Substitutions in an antibody Fv against RsfS

The target is RsfS, a ribosomal silencing factor from Gammaproteobacteria. Its binding site combines aromatic and aliphatic side chains with several acidic ones.

Target sequence: MKNSDLKLICLDTLDDMKAKDVLALDIRGVSGFADWFIIATASSSRNAKAVSNKIIEAVKSNQLHVIGVEGQEDSEWVLIDCGDVVVNVMQQDTREFYDLESLWGETTLISA

Starting Fv: VH: QVQLQESGPGLVKPSQTLSLTCSFSGFSPSKGISEDGWIRQPSGKGLEWLAYILANFVYVYNPSLKSRLTISKDTSKNQVSLKITSVTAADTAVYFCARARKLYSEYWGQGTLVTVSS VL: DIQMTQSTSSLSASVGDRVTITCRASQRINNYLAWYQQKPGKAVKLLIYYASSLQSGVPSRFSGSGSGTDYTLTISSLQQEDFATYFCQQYRRLPVTFGQGTKLEIK

The predicted pose of the binder on its target:
Amino acid sequence: MKNSDLKLICLDTLDDMKAKDVLALDIRGVSGFADWFIIATASSSRNAKAVSNKIIEAVKSNQLHVIGVEGQEDSEWVLIDCGDVVVNVMQQDTREFYDLESLWGETTLISA
Amino acid sequence: QVQLQESGPGLVKPSQTLSLTCSFSGFSPSKGISEDGWIRQPSGKGLEWLAYILANFVYVYNPSLKSRLTISKDTSKNQVSLKITSVTAADTAVYFCARARKLYSEYWGQGTLVTVSS
Amino acid sequence: DIQMTQSTSSLSASVGDRVTITCRASQRINNYLAWYQQKPGKAVKLLIYYASSLQSGVPSRFSGSGSGTDYTLTISSLQQEDFATYFCQQYRRLPVTFGQGTKLEIK
């Protein structure tokens, strides 16, 4: 119930902030740490910081918890842990470098 | 003043599970995503990357070790652990923990020797 | 997987010498290459990242160069403390991989 609300809050906020190439990965069957792993592209470090701040605000304003935030200071890759939903706001070059949607979605390196 | 310190068993018998812990100290609060992991070096041989935790939830493992590896992080203790199941003599090595940035290792521990022997 | 080759496993030199150590990747790695220094019983030390960027606190006598598949570490004037083993590492793709090392020994 609250997980689908949380996912929608995050996705709606990403859309409102004009984040690009938003991908939501269902990781319930692959991982025990979350239900959804969301990846979005920000146009700059300043934009990544603004997007991540807006997600944190939206989650808190809906009386939900942000458990942790990583990487916000340099904002190349900001990870926002909202419990059942983990949001990744990444600059284009950094997203291409790590290629999380290829590795994470297949989980081949985790299990290989 | 930055320190990474490995702790391990020294000697492990074949077929058992090898467990390692790395303690981190002296680091300023992270400015970016932290990447923590393990690299090993068999005696007189090259370095082999084993695993990283990227951003606390993205676990990546060297495929050559298949599913024998488990990496974990305890952020409250500033510790990263590695388990290797079903060890053999081929797992005898010096084990280093490392903190990386964009997959290059910025800081390393001094290493701990683990010997797998009957 | 990307293989990293350091064709020279051991190199002898004297204090004051200019030393070069080479590293070749099995495919293009877009300057995603790091150089490390290893001494027995000590933590491995990062020297160079992104092929040519000097890590903070590393003496300026160390430099990196190269592109594509061929990369070089240069020590412009060898000091006593520079006798160690040197490794290259690619980080263009997982799994990250290392060269087998070049041991720099006193002549």

The site spans strands (F37, E70, W77, L79, D81, V86), helices (T94, F97, Y98, L100, L103) and loops (F33, G71, E73, D74, E76). Binder residues are marked HC or LC for heavy or light chain, unmarked residues are the target's, and numbering is sequential along each chain. Each candidate is ranked against the parent, the best design so far. However plausible, all structures and outcomes here are computed, not measured.

Does HC I33P/R101V improve recognition of the target? HC I33 rests against E70, G71 and W77, and HC R101 forms salt bridges with D74 and E76. No, predicted recognition worsens greatly. The pose shifts, proline misses W77, the salt bridges vanish and HC K31 loses its hold. Removing a positive charge beside an acidic loop probably contributes.

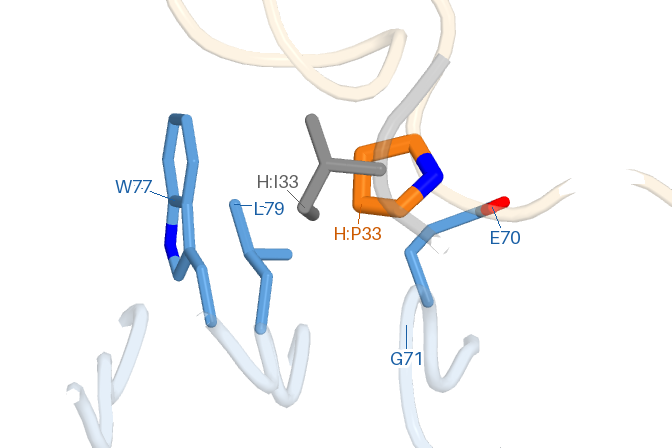
HC I33P near E70, G71, W77 and L79, with the old side chain gray, the new one orange and target residues blue. Here and below, any dashes link polar atoms that lie close in one sampled model; a bond that most other predictions lack is treated as absent in the text.

What is the expected effect of HC N56K/L103E? HC N56 hydrogen-bonds to E70, and HC L103 touches F97. Binding is expected to diminish sharply. No reliable pose emerges, so contacts cannot explain the loss.

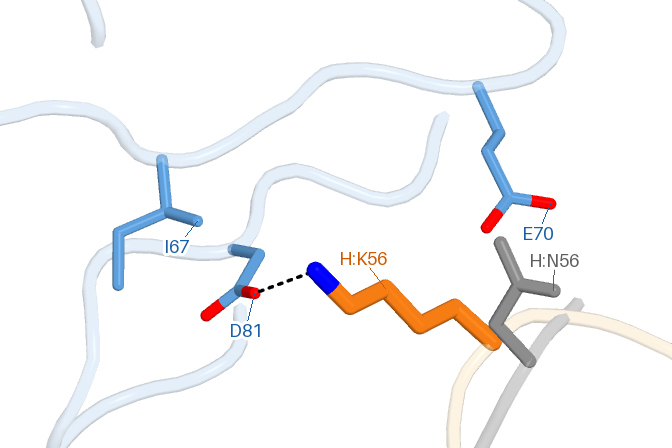
HC N56K with target I67, E70 and D81.

Is LC Y91F, at a tyrosine lying against F97, an upgrade? No, it is a predicted sideways move. Phenylalanine still meets F97, suggesting that the hydroxyl matters little.

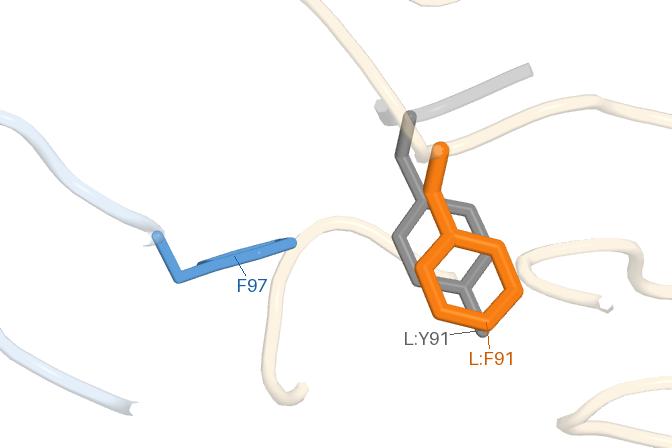
LC Y91F beside target F97.

Does HC K31T improve affinity? The lysine lies against E73, and its backbone hydrogen-bonds to that of D74. No, predicted affinity is steady. Threonine only grazes both residues, so these contacts seem dispensable.

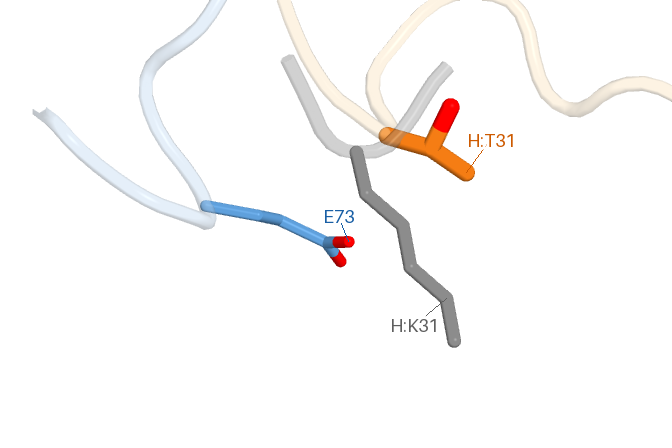
HC K31T beside target E73.

Should HC A55V/Y61V be considered a gain-of-binding variant? HC A55 touches W77, while HC Y61 just brushes L109. No, it is predicted to lose binding. Neither valine holds a steady contact, and the shifted pose breaks the hydrogen bond from HC N56 to E70. Either substitution could be responsible.

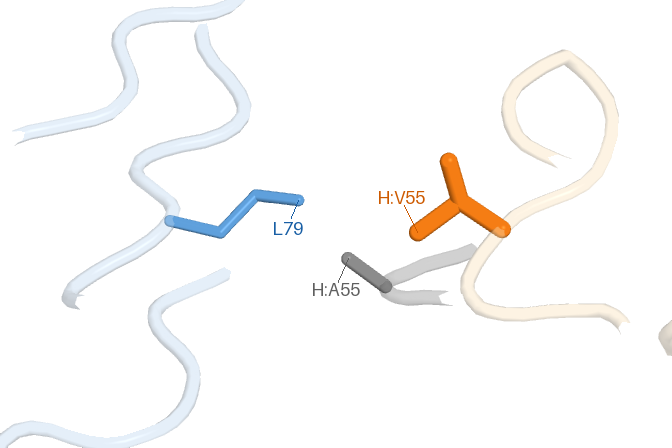
HC A55V near target L79, with the old binder laid onto the new pose.

Does HC Y61D, replacing that same tyrosine near L109, improve recognition? No, modelled recognition worsens. Aspartate finds no lasting partner, the pose moves, and HC N56 again loses its bond to E70, although new backbone bonds form elsewhere. The tyrosine may help position its loop.

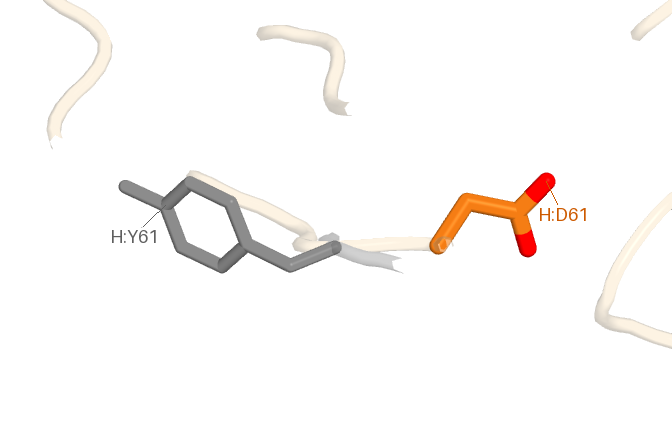
HC Y61D, with the old binder laid onto the new pose.

What should we expect from HC S34I/Y59P? HC S34 and HC Y59 only skim E70 and I110, respectively. Binding is expected to be greatly enhanced, and this candidate becomes the parent. Proline settles against F33 and HC V60 reaches target L103, while isoleucine makes no steady contact. Better nonpolar packing may explain the gain, though neither substitution is tested alone.

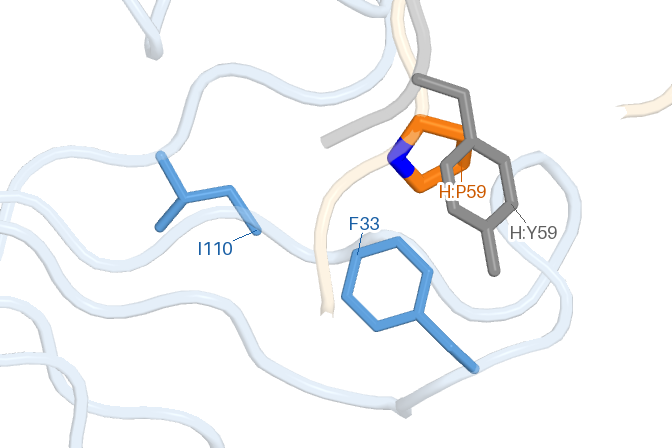
HC Y59P with target F33 and I110.

Is HC N56R with LC Y91M an upgrade? The asparagine hydrogen-bonds to E70, and the tyrosine meets F97. No, it is a predicted downgrade. Arginine forms salt bridges with E70 and D81 and methionine retains F97, but HC A55 leaves W77. The new charge pairs may not repay the disturbed packing.

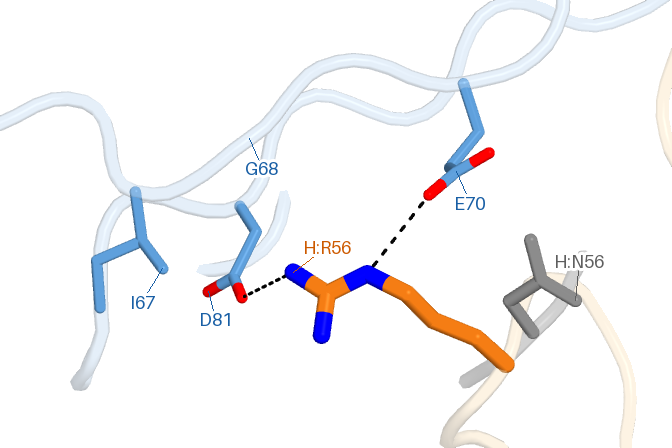
HC N56R with target I67, G68, E70 and D81.

Does HC A55Q with LC L94F improve affinity? The alanine now touches W77 and L79, while the leucine has no steady partner. Yes, predicted affinity improves, and both substitutions carry forward. Glutamine lies against E70 and W77 and hydrogen-bonds to the W77 backbone, while phenylalanine grazes target Y98 and L103. The new bond is a plausible contributor, but its share is not isolated.

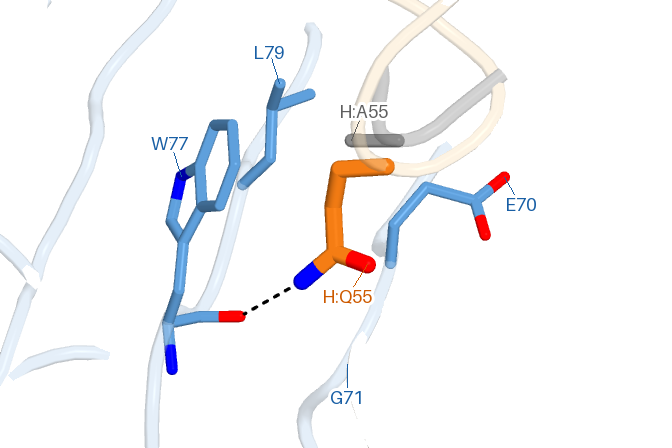
HC A55Q with target E70, G71, W77 and L79.

Does HC V58F with LC R92F count as a gain of binding? The valine contacts F37, and the arginine scarcely reaches F97. No, it is predicted to lose binding. HC F58 spreads across target F33, F37, L100, L103 and W104, LC F92 has no steady contact, and HC Q55 leaves E70. The contacts do not readily explain this result.

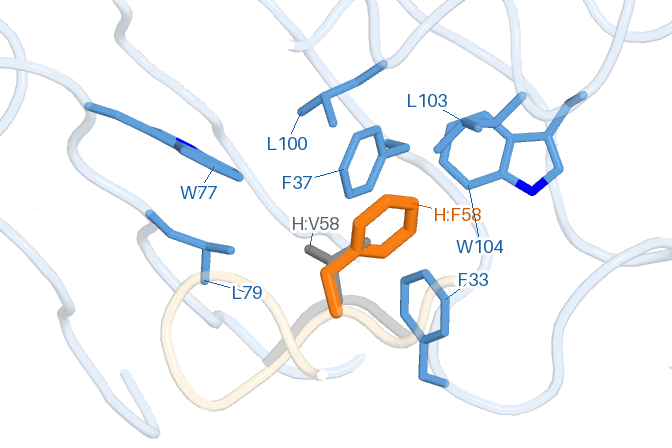
HC V58F among target F33, F37, W77, L79, L100, L103 and W104.

Does HC N56T with LC R93V confer better recognition? The asparagine hydrogen-bonds to E70, and the arginine forms a salt bridge with D99. No, predicted recognition worsens. Threonine still touches E70, but both polar links are gone, which probably accounts for the decline.

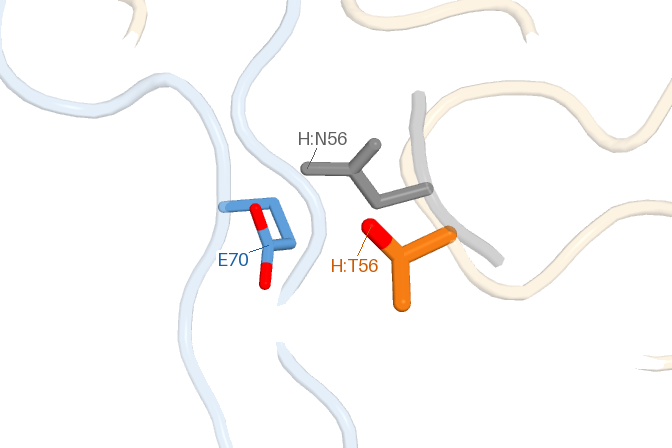
HC N56T beside target E70.

What is the expected effect of HC L103V, at a leucine contacting F97 and Y98? Essentially no effect is expected, and the parent stays. Valine reaches both rings, so a smaller aliphatic side chain appears sufficient.

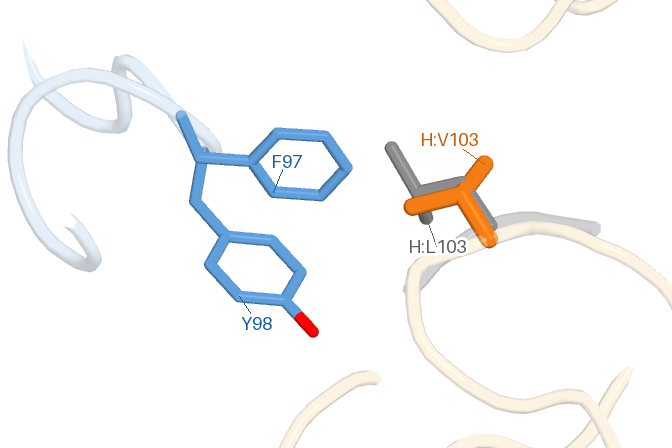
HC L103V with target F97 and Y98.

Is HC E35Y/K102V an upgrade over the parent? HC E35 hydrogen-bonds to Y98, while HC K102 pairs with E76 and leans on F97. No, it is a large predicted downgrade. There is no dependable pose to interpret, though losing those polar partnerships is a possible cause.

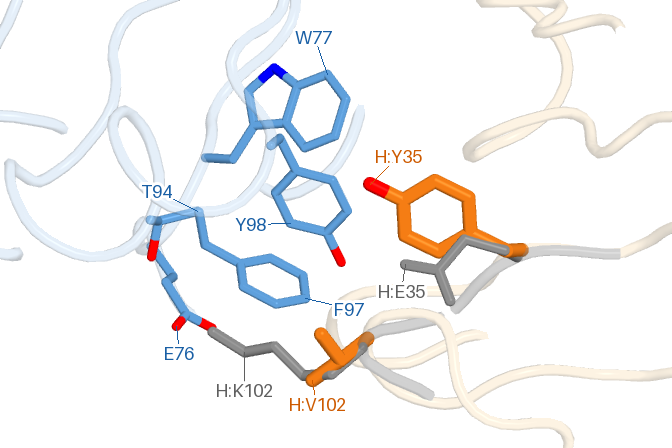
HC E35Y/K102V laid onto the parent's pose, with target E76, W77, T94, F97 and Y98.

Does HC Q55Y/P59W raise affinity? The glutamine touches E70 and W77 and bonds to the W77 backbone, and the proline rests on F33. No, computed affinity drops steeply. Tyrosine keeps the backbone bond and tryptophan reaches S31 and W104, but HC N56 loses E70 entirely. Two bulky rings may distort the loop.

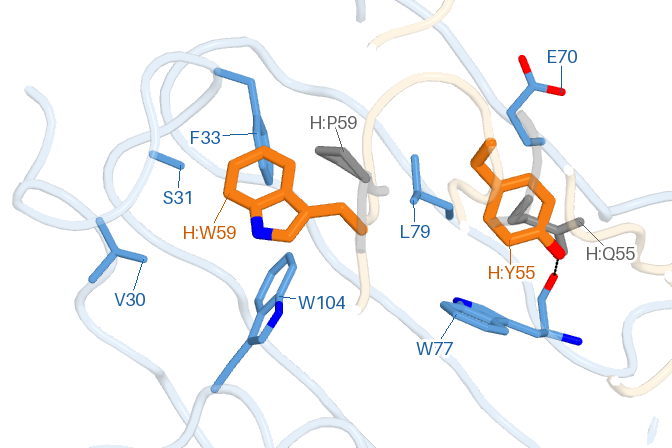
HC Q55Y/P59W with target V30, S31, F33, E70, W77, L79 and W104.

Should HC Q55Y/L103F be considered a gain of binding? It replaces the same glutamine at E70 and W77, plus the leucine against F97 and Y98. No, the predicted loss is large. Both new rings keep the old partners, yet HC N56 again parts from E70, hinting at crowding by the tyrosine.

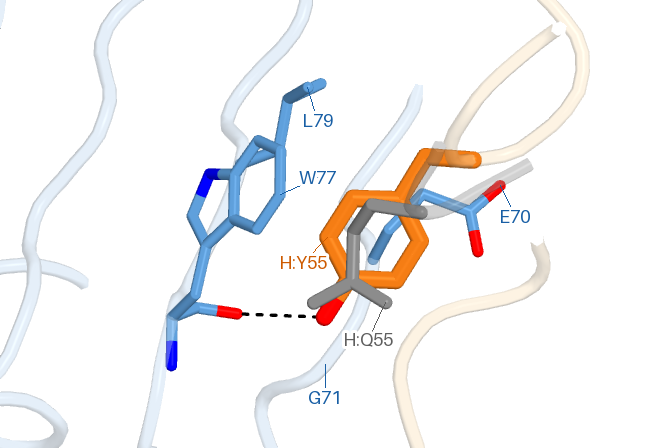
HC Q55Y with target E70, G71, W77 and L79.

Does HC G32N/L54K improve recognition? HC G32 lightly brushes D74, and HC L54 sits against W77. No, predicted recognition is far worse, and no trustworthy pose results. A charge beside W77 or the loss of glycine's flexibility could be at fault.

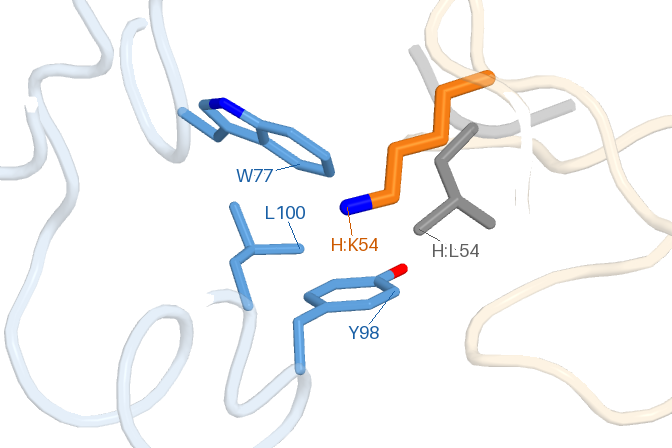
HC L54K laid onto the parent's pose, with target W77, Y98 and L100.

What effect is expected of HC F57V, where the ring contacts F33, L79, D81 and V86? It is expected to enhance binding, and it becomes the parent. Valine gives up only V86, while HC Q55 gains L79 and HC K31 regains E73 and D74. The smaller side chain may let the loops seat more closely.

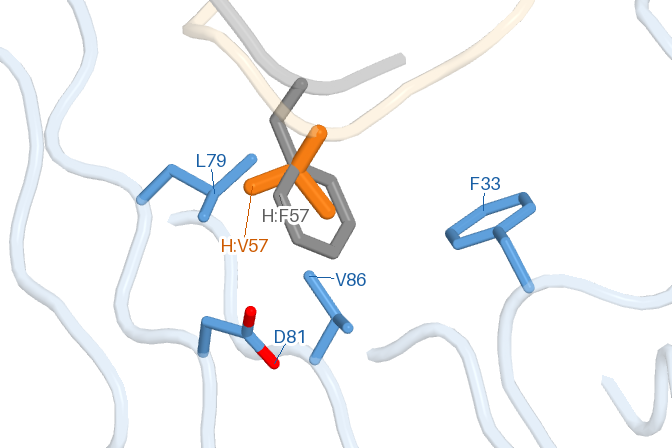
HC F57V with target F33, L79, D81 and V86.

Is HC Q55Y with LC F94K an upgrade? The glutamine now engages E70, W77 and L79, and the phenylalanine rests on target L103. No, it is a severe predicted downgrade. Tyrosine adds G71, and lysine keeps target L103 while bonding to the Y98 backbone. However, HC N56 loses its packing against E70, and HC K31 its bond to D74. Tyrosine is again the likely problem, though it is never tested alone.

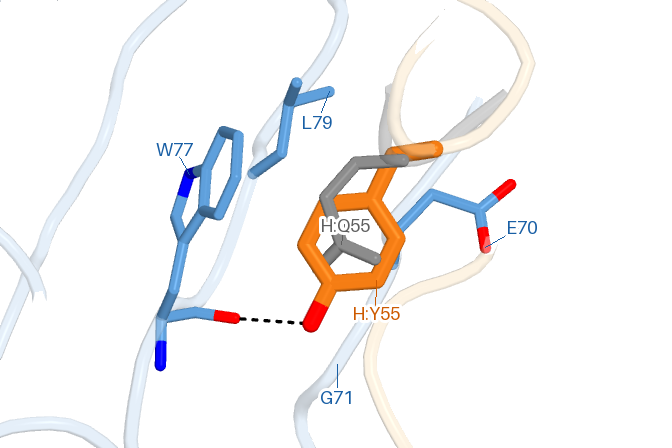
HC Q55Y near target E70, G71, W77 and L79.

The best design overall carries HC S34I/A55Q/F57V/Y59P and LC L94F. It is predicted to bind far better than the start, with a confidently modelled interface.

Final Fv: VH: QVQLQESGPGLVKPSQTLSLTCSFSGFSPSKGIIEDGWIRQPSGKGLEWLAYILQNVVPVYNPSLKSRLTISKDTSKNQVSLKITSVTAADTAVYFCARARKLYSEYWGQGTLVTVSS VL: DIQMTQSTSSLSASVGDRVTITCRASQRINNYLAWYQQKPGKAVKLLIYYASSLQSGVPSRFSGSGSGTDYTLTISSLQQEDFATYFCQQYRRFPVTFGQGTKLEIK

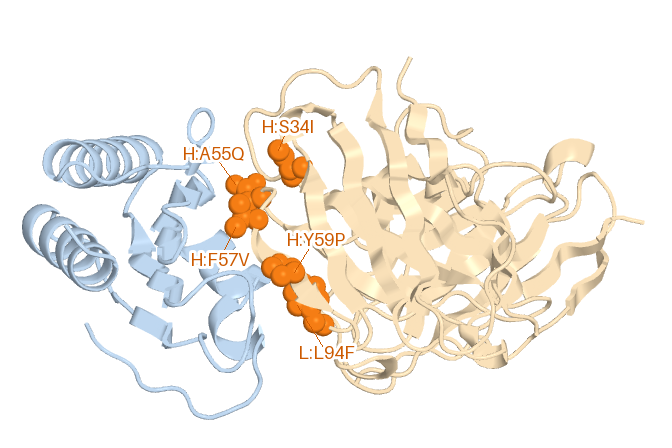
The whole final complex, with the target pale blue, the binder pale orange and side chains that differ from the start as orange spheres.

The predictions favor an interface built around the second heavy-chain binding loop. Compact nonpolar residues suit it, with HC L54 on W77 and HC V57, V58, P59 and V60 covering target F33, F37, L79 and L103. Between them, the amides of HC Q55 and HC N56 hydrogen-bond to the W77 backbone and to E70, respectively.

Around F97 and Y98, the favored design keeps HC E35 as a hydrogen-bond partner and HC K102 as a positive charge for E76. Packing comes from HC I33, HC L103, LC Y32 and LC Y91, with LC F94 on target L103. Valine appears tolerated at HC 103, as does phenylalanine at LC 91.

The predictions argue against aspartate at HC 61 and prefer valine to phenylalanine at HC 57. With less certainty, because the substitutions come in pairs, they also disfavor tyrosine at HC 55, large rings at HC 58 and HC 59, replacing HC N56, adding charge against the aromatic patch, and removing positive charges that face the target's acids.